The target is a bacterial luciferase-like domain-containing protein, and the sequence here may be just one domain of it. Its site is mostly helical and highly charged, with arginines set among many glutamates.

Target sequence: MFYYLTEDRRQAEELLVEVVSPTLGRSVELLRERLLIGTPAECAEKLTRLQAAGVQRVFLWPVEDETSQLVRFHEQVLPQLPS

Starting antibody Fv: VH: EVQLVESGGGLVQPGGSLRLSCAASGFTVSSSYMSWVRQAPGKGLEWVSVIFKSGHTFYADSVKGRFTISRHNSKNTLYLQMNSLRAEDTAVYYCARDANENNVWGQGTTVTVSS VL: DIVMTQSPSFLSASVGDRVTITCRASQGVNSYVAWYQQKPGKAPKLLIYAASRLGSGVPSRFSGSGSGTEFTLTISSLQPEDFATYYCQQYYDYQQITFGQGTKLEIK

All structures and outcomes here are model predictions, and none is an experimental result. Binder residues are marked HC (heavy chain) or LC (light chain), and unmarked residues belong to the target. Numbering is sequential along each chain.

At the start, the HC loops cover target R10, E13, E14, V17 and E18, while the LC loops meet R9, R10, E13, R32 and E42. Each design edits the incumbent, meaning the best design so far.

## Design 1

Does HC D98->W + LC Y94->K weaken or strengthen the binder's grip?

Result: It is predicted to weaken it. In the incumbent, HC D98 in CDR-H3 lies against R10 and makes a backbone hydrogen bond to it, while LC Y94 in CDR-L3 rests on R9, R10 and E13. The variant cannot be placed reliably, so its contacts are unknown. Tryptophan may crowd R10, or lysine may be repelled by the arginines. The starting design stays.

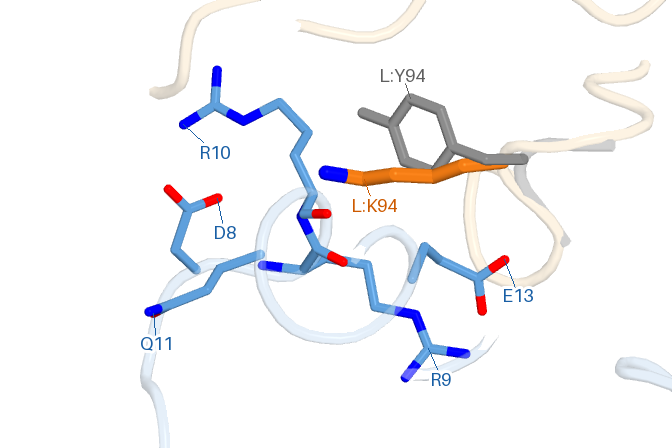
LC Y94->K, overlaid on the earlier pose near target R9, R10 and E13, with the old side chain gray, the new one orange and target residues blue. Dashes in these pictures mark polar contacts in a single prediction; some don't hold up in repeat predictions, and the text doesn't count them.

## Design 2

Does HC F52->K + HC D98->Q damage the interface?

Result: Yes, predicted binding suffers. HC F52 in CDR-H2 normally lies over E13 and E14, and HC D98 meets R10. Again no dependable pose emerges. Lysine might seem to suit two glutamates, but it gives up a flat ring that can cover their carbon stems. Either edit could be responsible, and both are dropped.

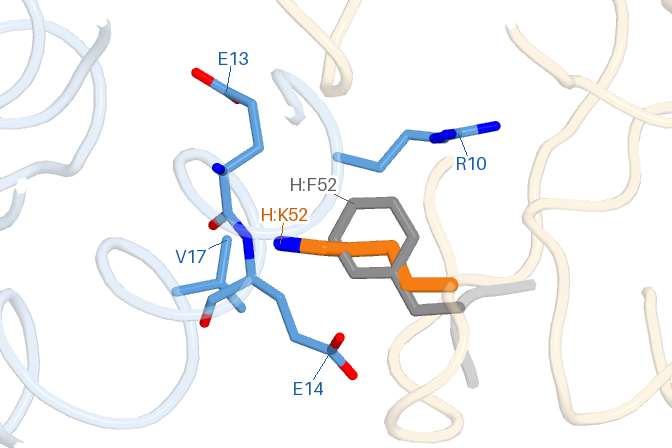
HC F52->K, overlaid on the earlier pose near target E13, E14 and V17.

## Design 3

Would HC D98->E + LC N30->L bind better or worse than the incumbent?

Result: Neither; predicted binding is about the same. HC E98 still touches R10 but loses the backbone hydrogen bond, while HC K53 gains one to E14. In CDR-L1, LC L30 sits against E42 as the asparagine does. Keeping the acid and a similar size at LC 30 seems tolerable, but the incumbent is unchanged.

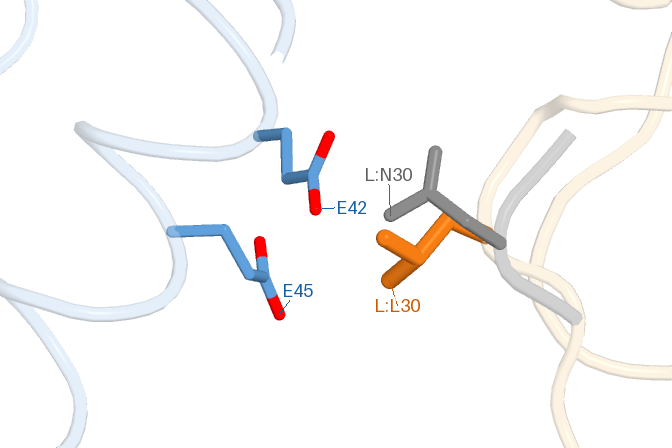
LC N30->L beside target E42 and E45.

## Design 4

Would LC Y32->W + LC D93->K outcompete the incumbent?

Result: Yes, by prediction it would. LC W32 in CDR-L1 keeps the tyrosine's contacts with R9 and E42, including the hydrogen bond to E42, and also reaches T39. In CDR-L3, LC D93 pairs with R32 but sits close to the like-charged E13. LC K93 instead forms a salt bridge with E29 while still leaning on R32, which may suit this acidic neighborhood better. HC F52 shifts from E13 to V17, which LC Q95 also reaches. Both edits carry forward.

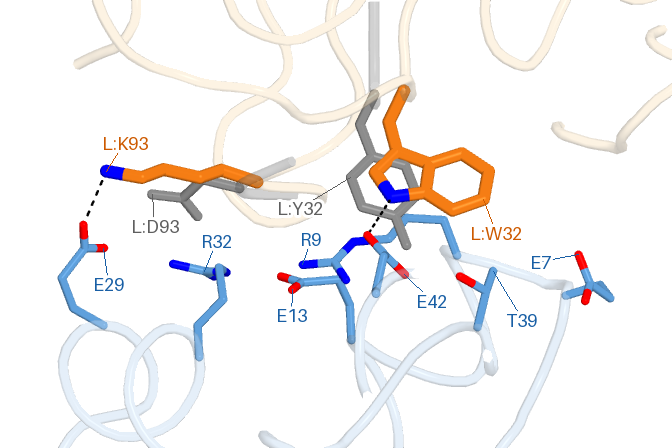
LC Y32->W + LC D93->K among target R9, E13, E29, R32, T39 and E42.

## Design 5

Is complex formation favored or disfavored by HC S54->H + LC K93->Q?

Result: Disfavored, in the model. HC H54 in CDR-H2 keeps the serine's hydrogen bonds to E14 and E18 and adds packing against E14. LC Q93 loses the salt bridge with E29 and only grazes E13 and R32. The lost charge pair is the likelier cause, though the edits are not separated. Neither is kept.

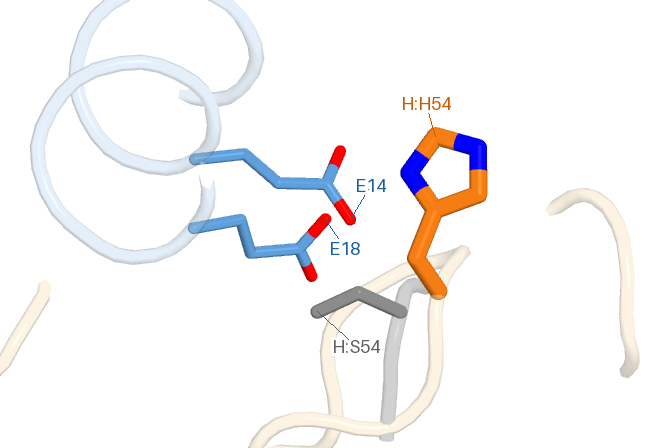
HC S54->H next to target E14 and E18.

## Design 6

Does HC D98->S + HC N100->Y loosen or tighten the binder's hold?

Result: It is expected to loosen it. Both CDR-H3 residues meet R10 in the incumbent. HC S98 trades packing for a backbone hydrogen bond, while HC Y100 gives up the asparagine's hydrogen bond to R10 and lies against D8. Removing both an acid and a polar partner probably serves the arginine poorly. The incumbent stands.

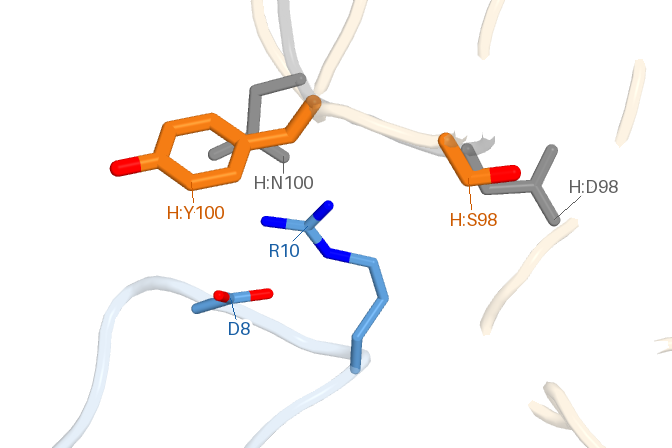
HC D98->S + HC N100->Y near target D8 and R10.

## Design 7

Does HC A99->D + HC N100->S harm the interface?

Result: Yes, computed binding suffers. HC D99, like the alanine, only brushes R10, and HC S100 keeps a hydrogen bond to it, so local contacts do not explain the loss. Elsewhere, HC F52 and LC Q95 leave V17 and LC Y94 loses a backbone hydrogen bond to E13, although other contacts form, including a salt bridge from LC R53 to E7. The edits are discarded.

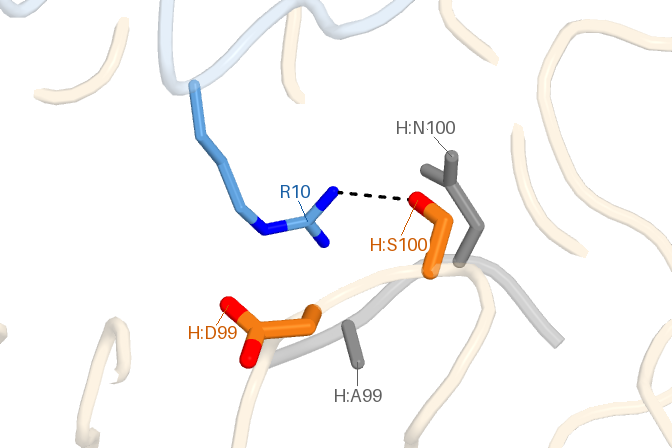
HC A99->D + HC N100->S beside target R10.

## Design 8

Would HC F58->S bind better or worse than the incumbent?

Result: Better, according to the prediction. HC F58 in CDR-H2 rests on V17, whereas the serine has no lasting target contact. HC F52 moves from V17 to E13, and HC S54 now packs against E14. Removing the ring may let the loop settle more comfortably, but the contacts give no clear explanation. This becomes the incumbent.

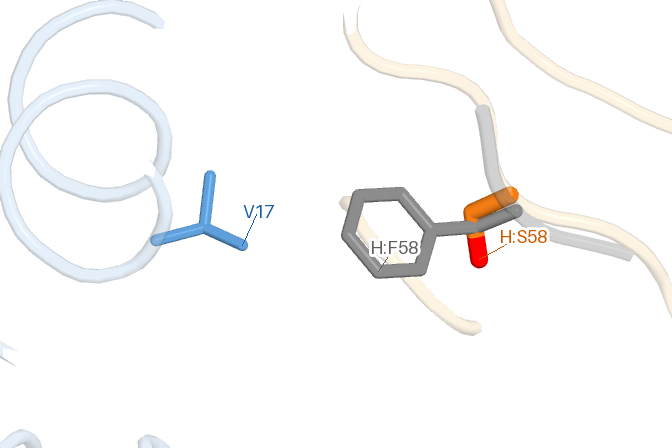
HC F58->S near target V17.

## Design 9

Would HC D98->E + HC N100->Y beat the incumbent to the target?

Result: No, it is predicted to lose. HC E98 adds a salt bridge to its contact with R10, but HC Y100 again forfeits the hydrogen bond to R10, lying against E7 and D8 instead. Since HC E98 is tolerated in design 3 and HC Y100 also appears in design 6, suspicion falls on the tyrosine. Neither edit is retained.

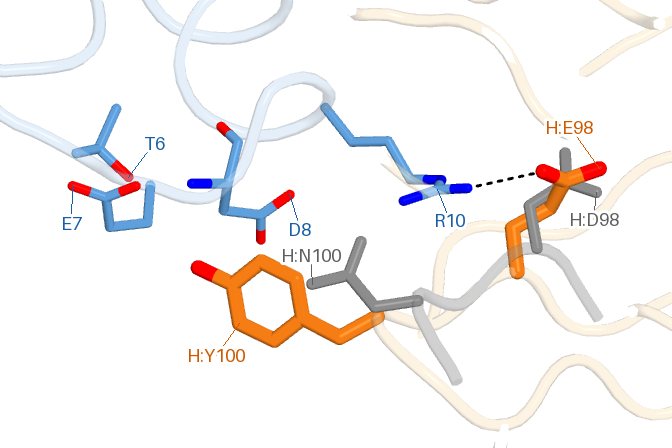
HC D98->E + HC N100->Y near target E7, D8 and R10.

## Design 10

Is complex formation helped or hindered by HC S54->R + HC N100->D?

Result: Helped, in the model. HC R54 gives up the serine's side-chain hydrogen bond to E14 but keeps the backbone one and still packs against E14 and E18. It also reaches E64, in a target loop, to form a salt bridge. A long, positive side chain plausibly suits this cluster of acids. HC D100 turns the hydrogen bond with R10 into a salt bridge, though it sits near the like-charged D8. Both edits join the incumbent.

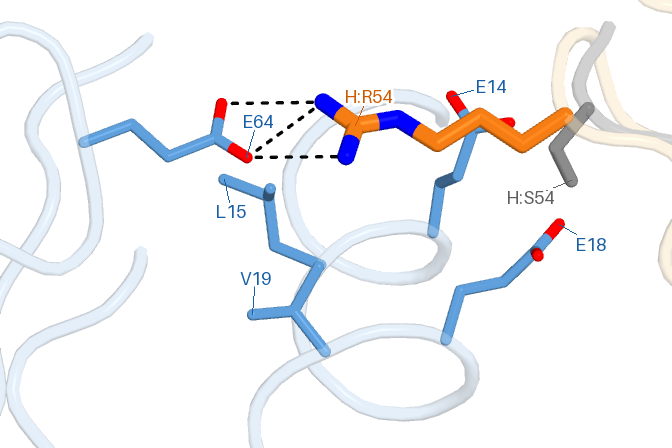
HC S54->R among target E14, E18 and E64.

## Design 11

Does HC G55->K + LC Y92->D weaken or strengthen the grip?

Result: The prediction is a weaker grip. HC K55 in CDR-H2 hardly meets E18, just like the glycine. LC Y92 in CDR-L3 lies against R9 and R32 and hydrogen-bonds to E33. Aspartate keeps the backbone bond to R9 and adds a salt bridge there, but loses the ring's packing and the E33 bond. That may be a poor trade, or replacing glycine may strain CDR-H2. The incumbent remains.

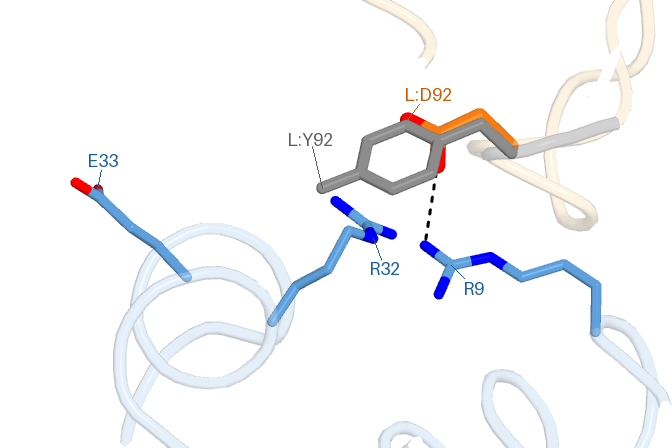
LC Y92->D beside target R9, R32 and E33.

## Design 12

Does HC D100->N damage the interface?

Result: No, predicted binding holds. Restoring asparagine exchanges the salt bridge with R10 for a hydrogen bond and removes the like-charge encounter with D8, effects that may cancel. This points to HC R54 as the main source of the gain in design 10. The incumbent keeps HC D100.

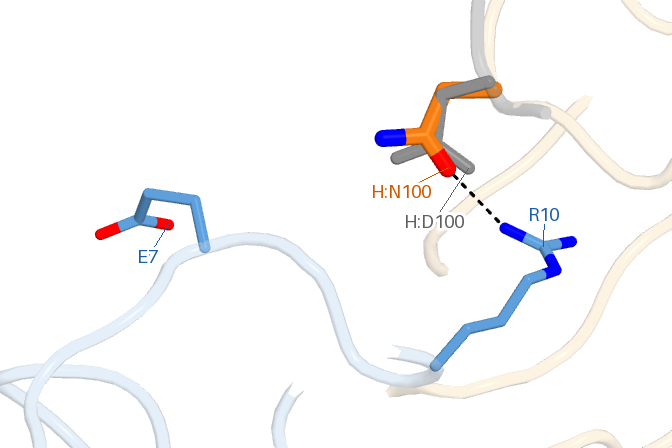
HC D100->N near target E7 and R10.

## Design 13

Would LC W32->Y bind better or worse than the incumbent?

Result: Neither; the two are computed to bind about equally. Tyrosine loses the touch on T39 but still packs against R9 and E42 and hydrogen-bonds to E42. Either ring seems adequate, which suggests that LC K93 drives the gain in design 4, although the background has since changed. LC W32 stays.

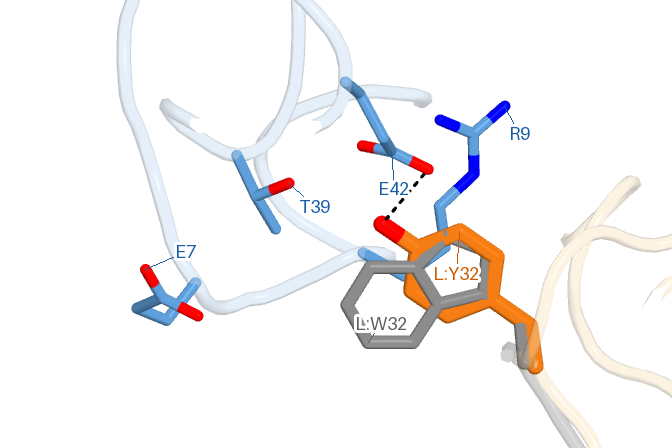
LC W32->Y among target R9, T39 and E42.

## Design 14

Would HC Y33->Q + LC Y91->F outcompete the incumbent?

Result: No, it is predicted to lose by a wide margin. HC Y33 in CDR-H1 spans R10 and E14 and hydrogen-bonds to E14. Glutamine touches both but bonds to the backbone of R10 instead. In CDR-L3, LC F91 keeps the tyrosine's contact with R9 but not with R10. HC K53 and HC R54 also lose their backbone bonds to E14, though HC K53 gains a salt bridge there. The hydrogen bonds around E14 look important, but either edit could contribute, and both are rejected.

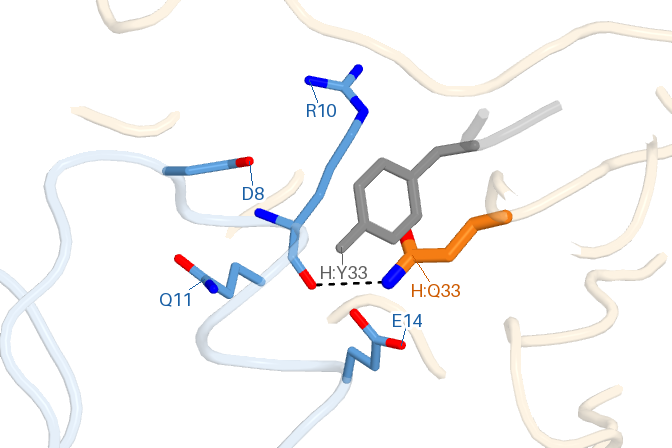
HC Y33->Q near target R10 and E14.

## Design 15

Is complex formation favored or disfavored by HC F52->T + LC Y94->D?

Result: Strongly disfavored, in the model. In the incumbent, HC F52 covers E13, E14 and V17, while LC Y94 lies against R10 and E13 with a backbone hydrogen bond to E13. The variant has no trustworthy pose. Two rings become short side chains, probably stripping cover from the helix, and aspartate may repel E13. The incumbent is unchanged.

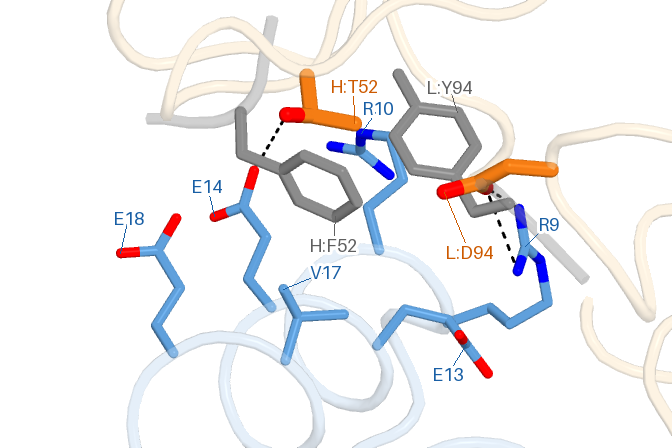
HC F52->T + LC Y94->D near target R10, E13, E14 and V17.

## Design 16

Does HC Y33->K + HC R54->N loosen or tighten the hold?

Result: It is predicted to loosen it greatly. The edits remove the ring spanning R10 and E14 and the arginine that pairs with E64, and the variant cannot be positioned with confidence. Since earlier incumbents manage with serine at HC 54, losing HC Y33 is the likelier main cause, as design 14 also suggests. Neither edit goes forward.

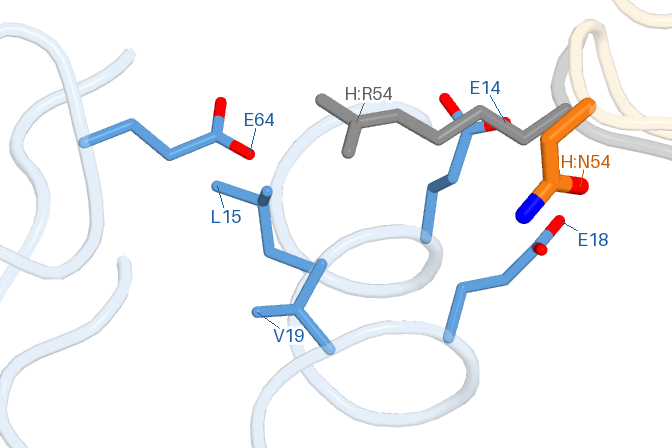
HC R54->N, overlaid on the earlier pose near target E14, E18 and E64.

## Design 17

Does LC Y92->F harm the interface?

Result: No, binding is expected to hold. Phenylalanine loses the hydrogen bond to E33 but keeps the packing against R9 and R32 and the backbone bond to R9. The hydroxyl appears dispensable, and with design 11 in mind, the ring seems the useful part. The incumbent keeps LC Y92.

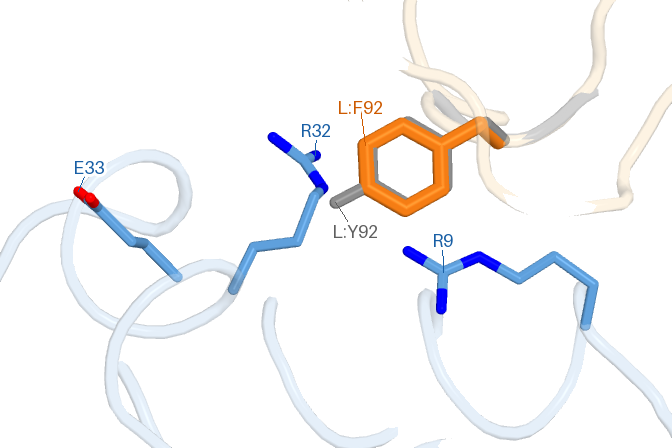
LC Y92->F beside target R9, R32 and E33.

## What this target wants

The overall best is design 10, carrying HC S54->R + HC F58->S + HC N100->D + LC Y32->W + LC D93->K. It is predicted to bind far better than the starting design, with a confidently modelled interface.

Final sequence: VH: EVQLVESGGGLVQPGGSLRLSCAASGFTVSSSYMSWVRQAPGKGLEWVSVIFKRGHTSYADSVKGRFTISRHNSKNTLYLQMNSLRAEDTAVYYCARDADENNVWGQGTTVTVSS VL: DIVMTQSPSFLSASVGDRVTITCRASQGVNSWVAWYQQKPGKAPKLLIYAASRLGSGVPSRFSGSGSGTEFTLTISSLQPEDFATYYCQQYYKYQQITFGQGTKLEIK

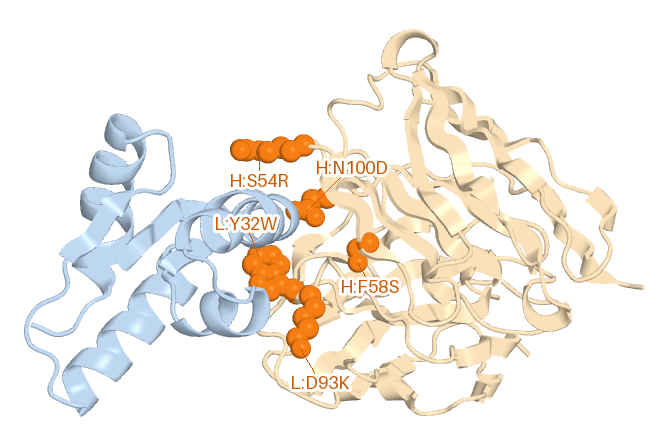
The whole final complex, with the target pale blue, the binder pale orange and side chains that differ from the start as orange spheres.

The predictions favor aromatic cover over the target's charged helix: HC Y33 across R10 and E14, HC F52 over E13, E14 and V17, and LC Y94 against R10 and E13. Every design replacing one of these fares worse, though always alongside a second edit. Rings also suit the R9 side, with tryptophan or tyrosine at LC 32 and tyrosine or phenylalanine at LC 92.

Around that core, the predictions favor long, positive side chains that reach a specific acid: HC R54 to E64 and LC K93 to E29. They prefer serine to phenylalanine at HC 58. Near R10 they accept aspartate or glutamate at HC 98, and asparagine or aspartate at HC 100.

They argue against tyrosine at HC 100, against disturbing the hydrogen bonds to E14, and against trading an interface ring for a charge merely because an opposite charge lies nearby.